# Shaping a minibinder against elongation factor 1-beta

Our target is elongation factor 1-beta from Euryarchaeota.

Target sequence: MGEVVATLKIMPESPDVDLEALKAAIQAAMPAEAEFHKIEEEPIAFGLVALNLIFIIEDGEGGTESTEEAMAKLADVASVEITDTRRLM

Starting minibinder: SREEREERRDSRELRRLLEEYAREYPDSPEAKAAKFRAAQFLAAGHLNRRLYDRIMAALEKAPPSETLRRIVEAVRRVARHRERLAEERRRRQ

The predicted pose of the binder on its target:
């Protein structure tokens, strides 16, 4: 049974977003087929701090799309982008 | 690739212009919003149409200056590079 580790870059809607509340909302929104691993903060510029969600899915059980859709629906999220996928061997 | 190098060059220029603009308008809420949207646009690894539309709308509201005009032009160039790179990827797939 193979696993895939994916990273989803999540951009907050504004510089005023409460990042700890957003992290909690992200964790709560995880779809059943995806296993939450961690969120890393990535400060960028001009008040923007991206949140990198690292999660695990089983190989062959769809892709990252359900997680992307779930996070894109959150009110405090401006955009989402998969930036890395790696197969665990 | 040449397109990737050009995108990086124009992205660096956009970053420099945003720092210059920050010095011109350090306390303007509209300038701060435009800079935040530009950071989101730059941090995306591809052309994101929603982010592009949002930065263009924010730039429309920001205080006008020669630096702002150059920012608008740089955003358009970066977007064009990213669109061409996406087209290249589709042709190879």
């Amino acid at each position: 049974m193979g696993e895939v580790v994916a990273t989803l870059k999540i951009m907050p809607e504004s510089p005023d977003v409460d990042l700890e509340a957003l992290k909690a909302a992200i964790q709560a929104a995880m779809p059943a087929e995806a296993e939450f691993h961690k969120i890393e903060e990535e400060p960028i510029a001009f008040g923007l701090v991206a949140l990198n969600l690292i999660f695990i899915i089983e190989d062959g059980e769809g892709g990252t799309e359900s997680t992307e859709e779930a996070m894109a629906k959150l009110a405090d999220v401006a955009s989402v982008e998969i930036t890395d996928t790696r197969r665990l061997m | 690739s040449r397109e990737e190098r050009e995108e990086r060059r124009d992205s660096r220029e956009l970053r420099r212009l945003l720092e210059e603009y920050a010095r011109e308008y350090p306390d303007s809420p509209e300038a701060k919003a435009a800079k935040f949207r530009a950071a989101q646009f730059l941090a995306a690894g591809h052309l994101n149409r929603r982010l592009y539309d949002r930065i263009m709308a924010a730039l429309e509201k920001a205080p006008p200056s020669e630096t702002l005009r150059r920012i608008v032009e740089a955003v358009r160039r970066v977007a064009r590079h990213r669109e061409r790179l996406a087209e290249e990827r589709r042709r190879r797939q």

Every structure and binding change here is a computed prediction, unconfirmed by measurement.

## Step 1: p.Arg37His/p.Arg54Lys

We begin with two binder arginines, both salt-bridged to target Glu13; Arg37 also hydrogen-bonds to its backbone. Applying p.Arg37His/p.Arg54Lys yields a looser predicted binder, so the starting design remains the current lead.

Lys54 keeps its bridge and binder Arg50 adds one, but His37 hardly reaches Glu13. Histidine, shorter and mostly uncharged, is probably a poor stand-in.

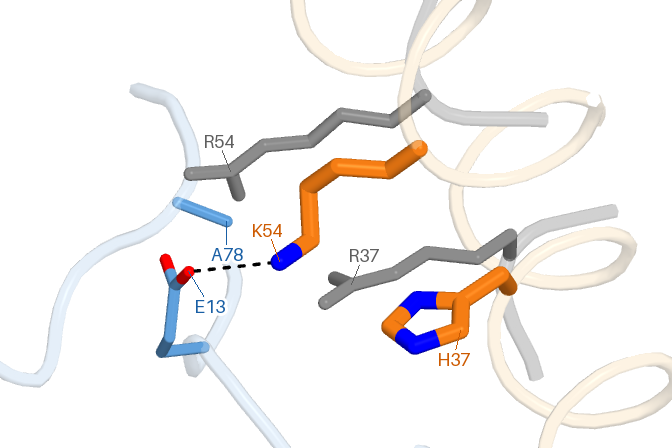
Here is p.Arg37His/p.Arg54Lys near target Glu13 and Ala78, with old side chains gray, new ones orange and target residues blue. The close-ups each come from a single predicted structure, whose polar contacts are dashed; the description keeps to bonds found in a majority of the models.

## Step 2: p.Phe36Tyr/p.Ala43Trp/p.Asn48Leu

In the binder's second helix, Phe36 rests against target Glu13, Ser14, Pro15, Gly47 and Leu48. Ala43 touches target Met11 and Ile44, its backbone hydrogen-bonding to Lys9, while loop residue Asn48 grazes target Ser79. The modelled variant looks far worse than the current lead.

Tyr36 adds a hydrogen bond to target Pro12's backbone, but Trp43 loses Lys9 and Met11. Crowding at 43 is plausible, though we cannot separate the mutations.

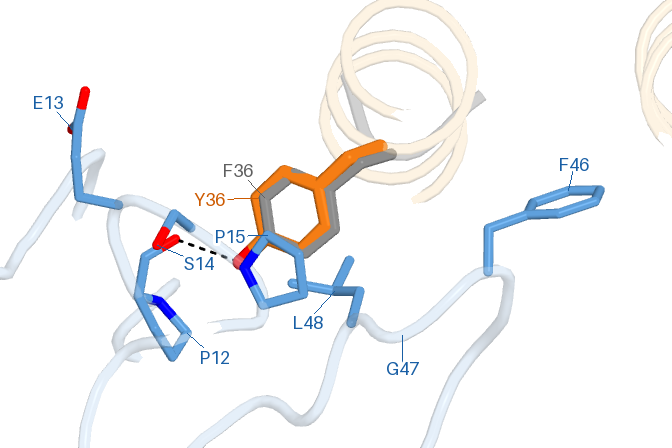
We see p.Phe36Tyr beside target Pro12 to Pro15.

## Step 3: p.Ala39Tyr/p.Leu51Asn

Binder Ala39 sits against target Ala45 and Leu48, and Leu51, in the third helix, against target Ser79. The predicted effect of replacing both is strongly unfavorable.

No reliable binding arrangement emerges, leaving no contacts to read. Tyrosine may simply not fit where a methyl group sat.

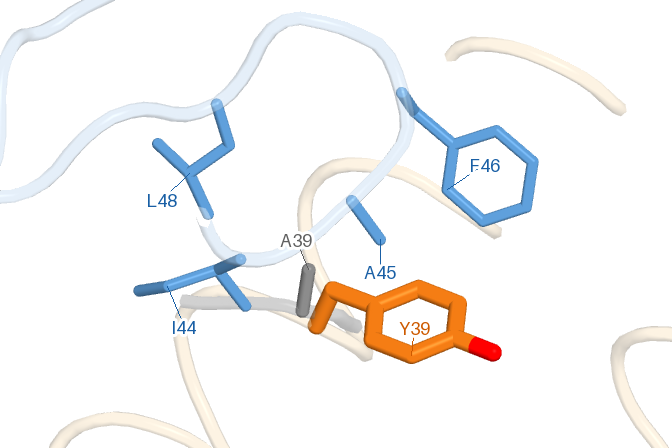
This is p.Ala39Tyr with target Ile44, Ala45, Phe46 and Leu48.

## Step 4: p.Arg37Lys/p.Ala43Thr

We return to Arg37, partner of target Glu13, and Ala43, bonded to target Lys9. These mutations seem to diminish predicted affinity.

Lys37 preserves both Glu13 interactions. Thr43 still makes contact but loses the backbone hydrogen bond, and binder Ala39 leaves target Ala45. Perhaps even a small branched residue pushes this helix away.

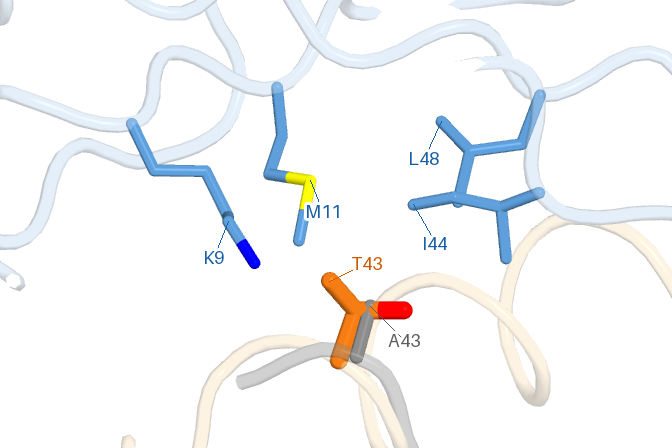
Target Lys9, Met11 and Ile44 appear with p.Ala43Thr.

## Step 5: p.Gly45Ala

In the binder's loop, Gly45 hydrogen-bonds through its backbone to target Glu81. Modelled in complex, the alanine variant is seemingly a stronger binder, and it becomes the current lead.

That bond survives, and neighboring His46 adds a backbone bond to Glu81, although binder Ala39 loses target Ala45. Alanine is less flexible than glycine and may steady the loop.

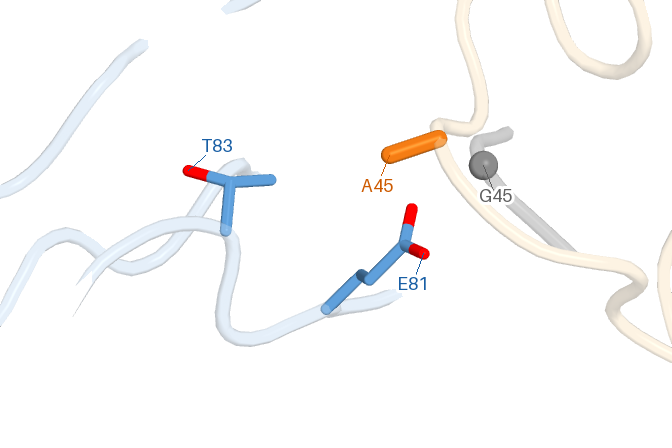
Here p.Gly45Ala lies near target Glu81 and Thr83.

## Step 6: p.Phe36Trp/p.Leu51Thr

Now we enlarge Phe36, which spans the target's Pro15 and Gly47 loops, and shorten Leu51, over target Ser79. Together, the mutations yield a much looser predicted binder.

Trp36 loses Gly47, and Thr51 only brushes Ser79. An oversized ring, lost hydrophobic packing, or both could be responsible.

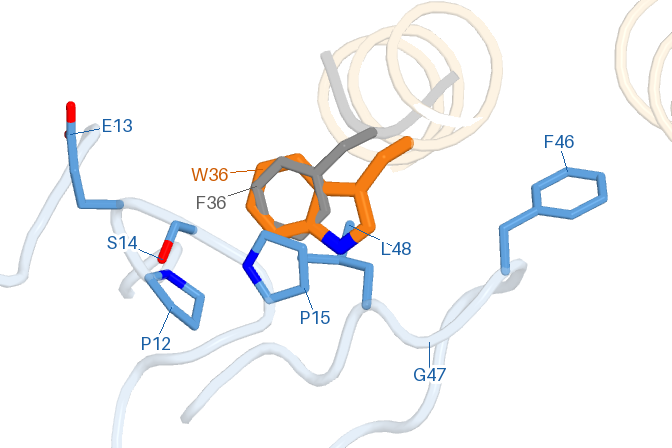
We see p.Phe36Trp with target Pro15, Gly47 and Leu48.

## Step 7: p.Ala39Met/p.Arg50Ile

Binder Ala39 now contacts target Leu48, while Arg50 skims target Ala78. In the prediction, this variant looks like a much worse binder.

It finds no convincing placement. Since Arg50 has so little contact to lose, I suspect the added bulk at 39.

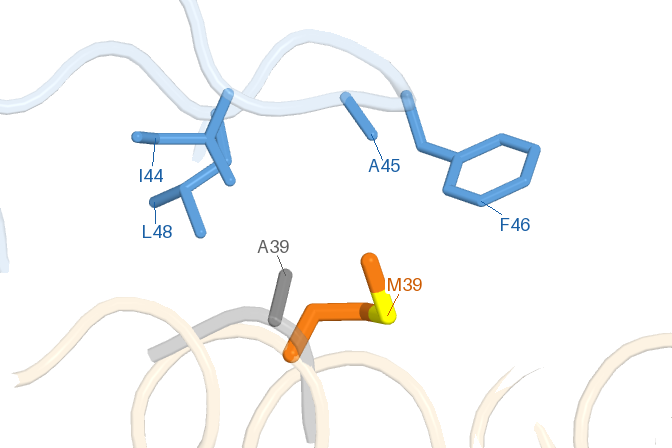
This is p.Ala39Met beside target Ala45 and Leu48.

## Step 8: p.Lys35Thr/p.Phe36Tyr

Binder Lys35 leans on target Phe46, and Phe36 covers target Glu13 through Pro15. The computed effect is favorable for binding, and we carry both mutations forward.

Thr35 still meets Phe46. Tyr36 keeps the ring's packing and hydrogen-bonds to the backbones of target Pro12 and Ser14, while binder Gln40 picks up target Met11. The hydroxyl is an attractive explanation, though threonine may contribute.

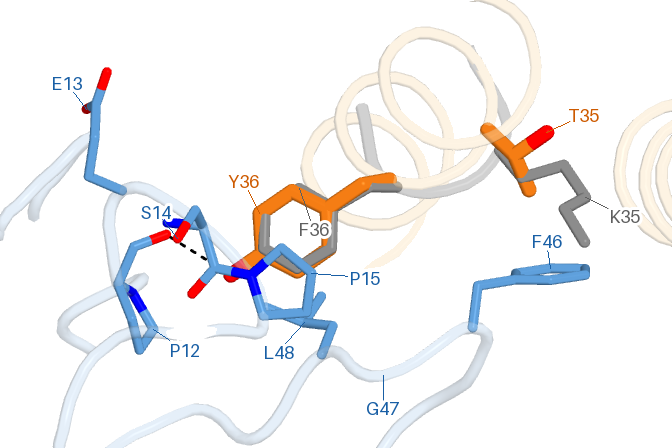
Target Pro12, Ser14 and Phe46 appear with p.Lys35Thr/p.Phe36Tyr.

## Step 9: p.Arg15Glu/p.Tyr36Phe/p.Gln40Ala

Arg15, in the binder's first helix, grazes target Ile44 through Phe46. Tyr36 and Gln40 both hydrogen-bond to target Pro12, and Gln40 touches target Met11 and Leu48. Replacing all three seems to diminish modelled affinity.

Glu15 has no lasting contact, Phe36 packs without hydrogen bonds, and Ala40 scarcely reaches the target. Losing those links to the target's backbone probably matters.

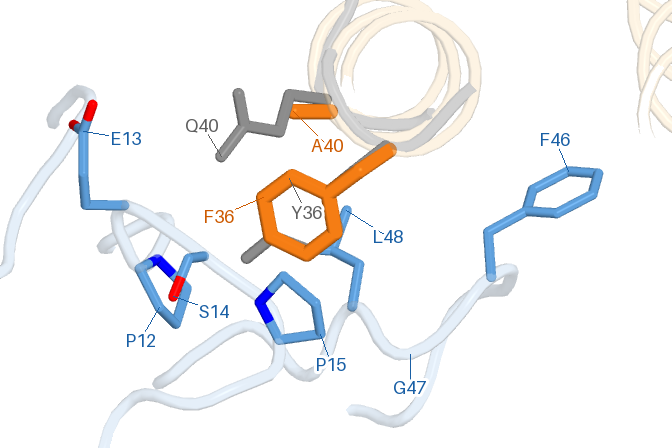
Here is p.Tyr36Phe/p.Gln40Ala near target Pro12, Ser14 and Leu48.

## Step 10: p.Ala22Trp

Ala22, also in the binder's first helix, just reaches target Phe46. Modelled in complex, the tryptophan variant seems about equally strong, so we keep alanine.

Trp22 does lie against Phe46. Apparently, extra contact at this edge need not improve binding.

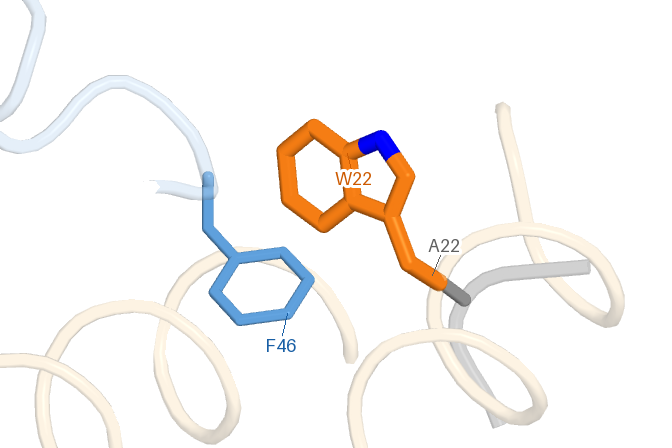
We see p.Ala22Trp beside target Phe46.

## Step 11: p.Tyr36Phe/p.Arg37Lys/p.Arg54Phe

Binder Tyr36 bonds to target Pro12 and Ser14, and both arginines pair with target Glu13. These mutations yield a far looser predicted binder.

The hydroxyl's bonds vanish, and neither Lys37 nor Phe54 holds the target. Lysine reaches Glu13 in step 4, so its grip may depend on its neighbors.

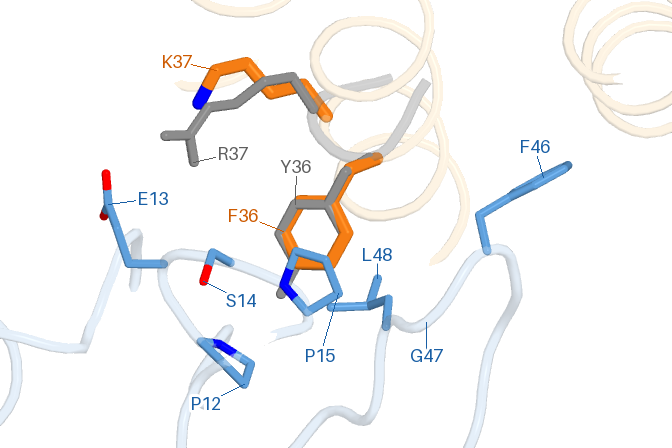
This is p.Tyr36Phe/p.Arg37Lys with target Pro12, Glu13 and Ser14.

## Step 12: p.Arg15Leu/p.Leu18Ala/p.Pro29Ala

Binder Arg15 brushes target Ile44 through Phe46, Leu18 presses on Phe46, and Pro29, early in the second helix, has no stable partner. The modelled variant looks better than the current lead and replaces it.

Leu15 and Ala18 both contact Phe46, and binder Ala39 trades Phe46 for target Ala45. The hydrophobic fit may improve, although Ala29, still off the interface, could help by stabilizing its helix.

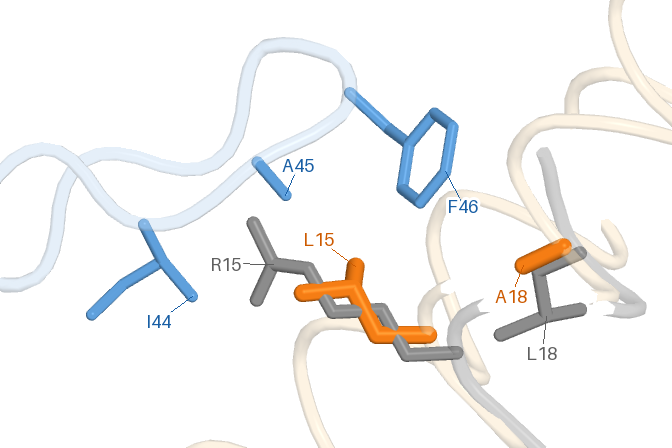
Target Ile44, Ala45 and Phe46 appear with p.Arg15Leu/p.Leu18Ala.

## Step 13: p.His46Lys

Binder His46 hydrogen-bonds to target Glu81 through both backbone and side chain. The predicted effect of lysine is roughly neutral, and histidine stays.

Lys46 retains only the backbone bond, suggesting that the backbone matters more here.

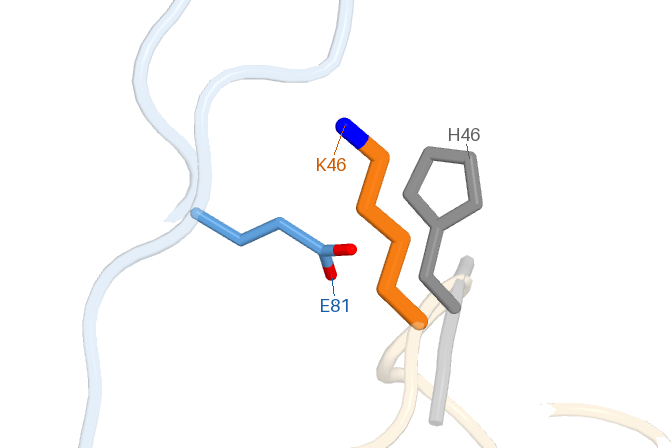
Here is p.His46Lys beside target Glu81.

## Step 14: p.Tyr36Arg/p.Ala45Leu/p.Arg54Ala

Binder Tyr36 spans two target loops, binder Ala45 bonds to target Glu81, and Arg54 bridges to target Glu13. This combination seems to diminish predicted affinity sharply.

Leu45 keeps its backbone bond, but Arg36 touches only target Pro15. Ala54 releases Glu13, though binder Arg50 steps in. Losing the ring and hydroxyl is a likely contributor.

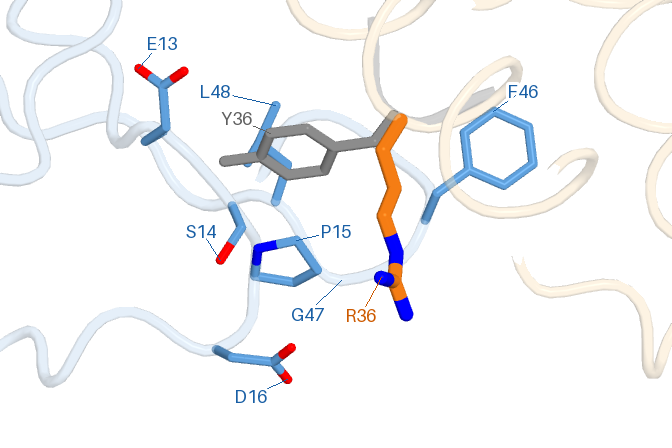
We see p.Tyr36Arg near target Glu13 to Asp16.

## Step 15: p.Tyr36Lys/p.Ala39Trp/p.Leu51Gln

Here we replace Tyr36 between the target's loops, Ala39 against target Ala45 and Leu48, and Leu51 against target Ser79. Modelled in complex, the variant is seemingly a much weaker binder.

Its position on the target is uncertain. Three packing sites change together, but the result echoes earlier enlargements at 39.

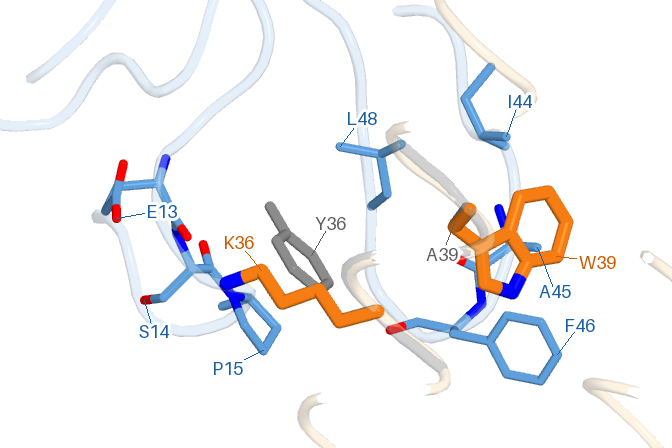
Laid onto the earlier design's pose, p.Tyr36Lys/p.Ala39Trp appears with target Pro15, Ala45 and Leu48.

## Step 16: p.Glu19Trp/p.Ala39Val/p.Ala43Met

Binder Glu19 touches target Phe46, while Ala39 and Ala43 nestle against target strand residues, including Leu48 and Met11. Enlarging all three yields a far looser predicted binder.

Again, no dependable complex emerges. Even valine may be too large at 39, though its effect is not isolated.

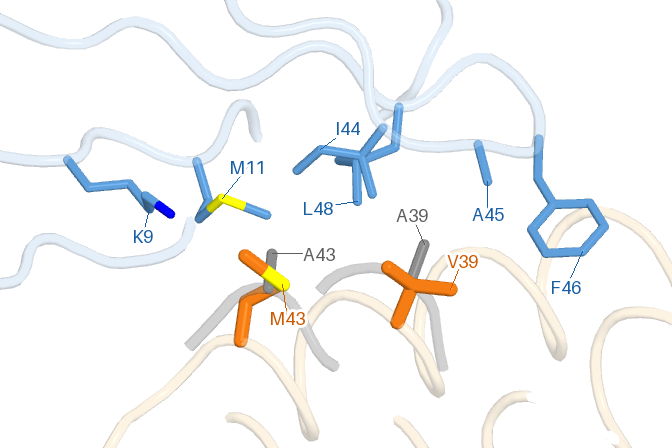
This is p.Ala39Val/p.Ala43Met with target Lys9, Met11, Ile44 and Leu48.

## What this target wants

The best design comes from step 12 and is predicted to bind far better than the start. It carries p.Arg15Leu/p.Leu18Ala/p.Pro29Ala/p.Lys35Thr/p.Phe36Tyr/p.Gly45Ala.

Final sequence: SREEREERRDSRELLRLAEEYAREYPDSAEAKAATYRAAQFLAAAHLNRRLYDRIMAALEKAPPSETLRRIVEAVRRVARHRERLAEERRRRQ

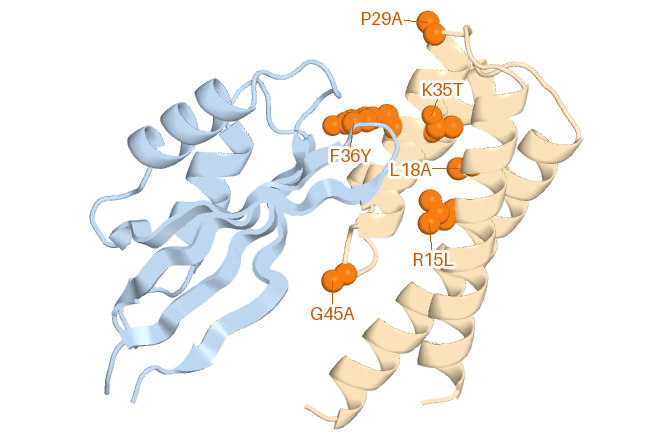
The final complex shows the target in pale blue and the binder in pale orange, with changed side chains as orange spheres.

The predictions favor a closely seated second helix. Binder position 36 suits tyrosine, whose ring packs while its hydroxyl bonds to target backbone, and Gln40 adds a similar anchor. Positions 39 and 43 favor alanine: every enlargement fares worse, although always alongside other mutations.

Around that center, the models favor arginines at 37 and 54 for target Glu13, leucine at 51 over target Ser79, and Leu15, Ala18 and Thr35 around target Phe46. The binder's loop holds target Glu81 largely through its backbone, with alanine preferred over glycine at 45.

The predictions discourage bulk at 39 and 43, and combinations that strip the ring from 36, make 51 polar or leave target Glu13 unpaired.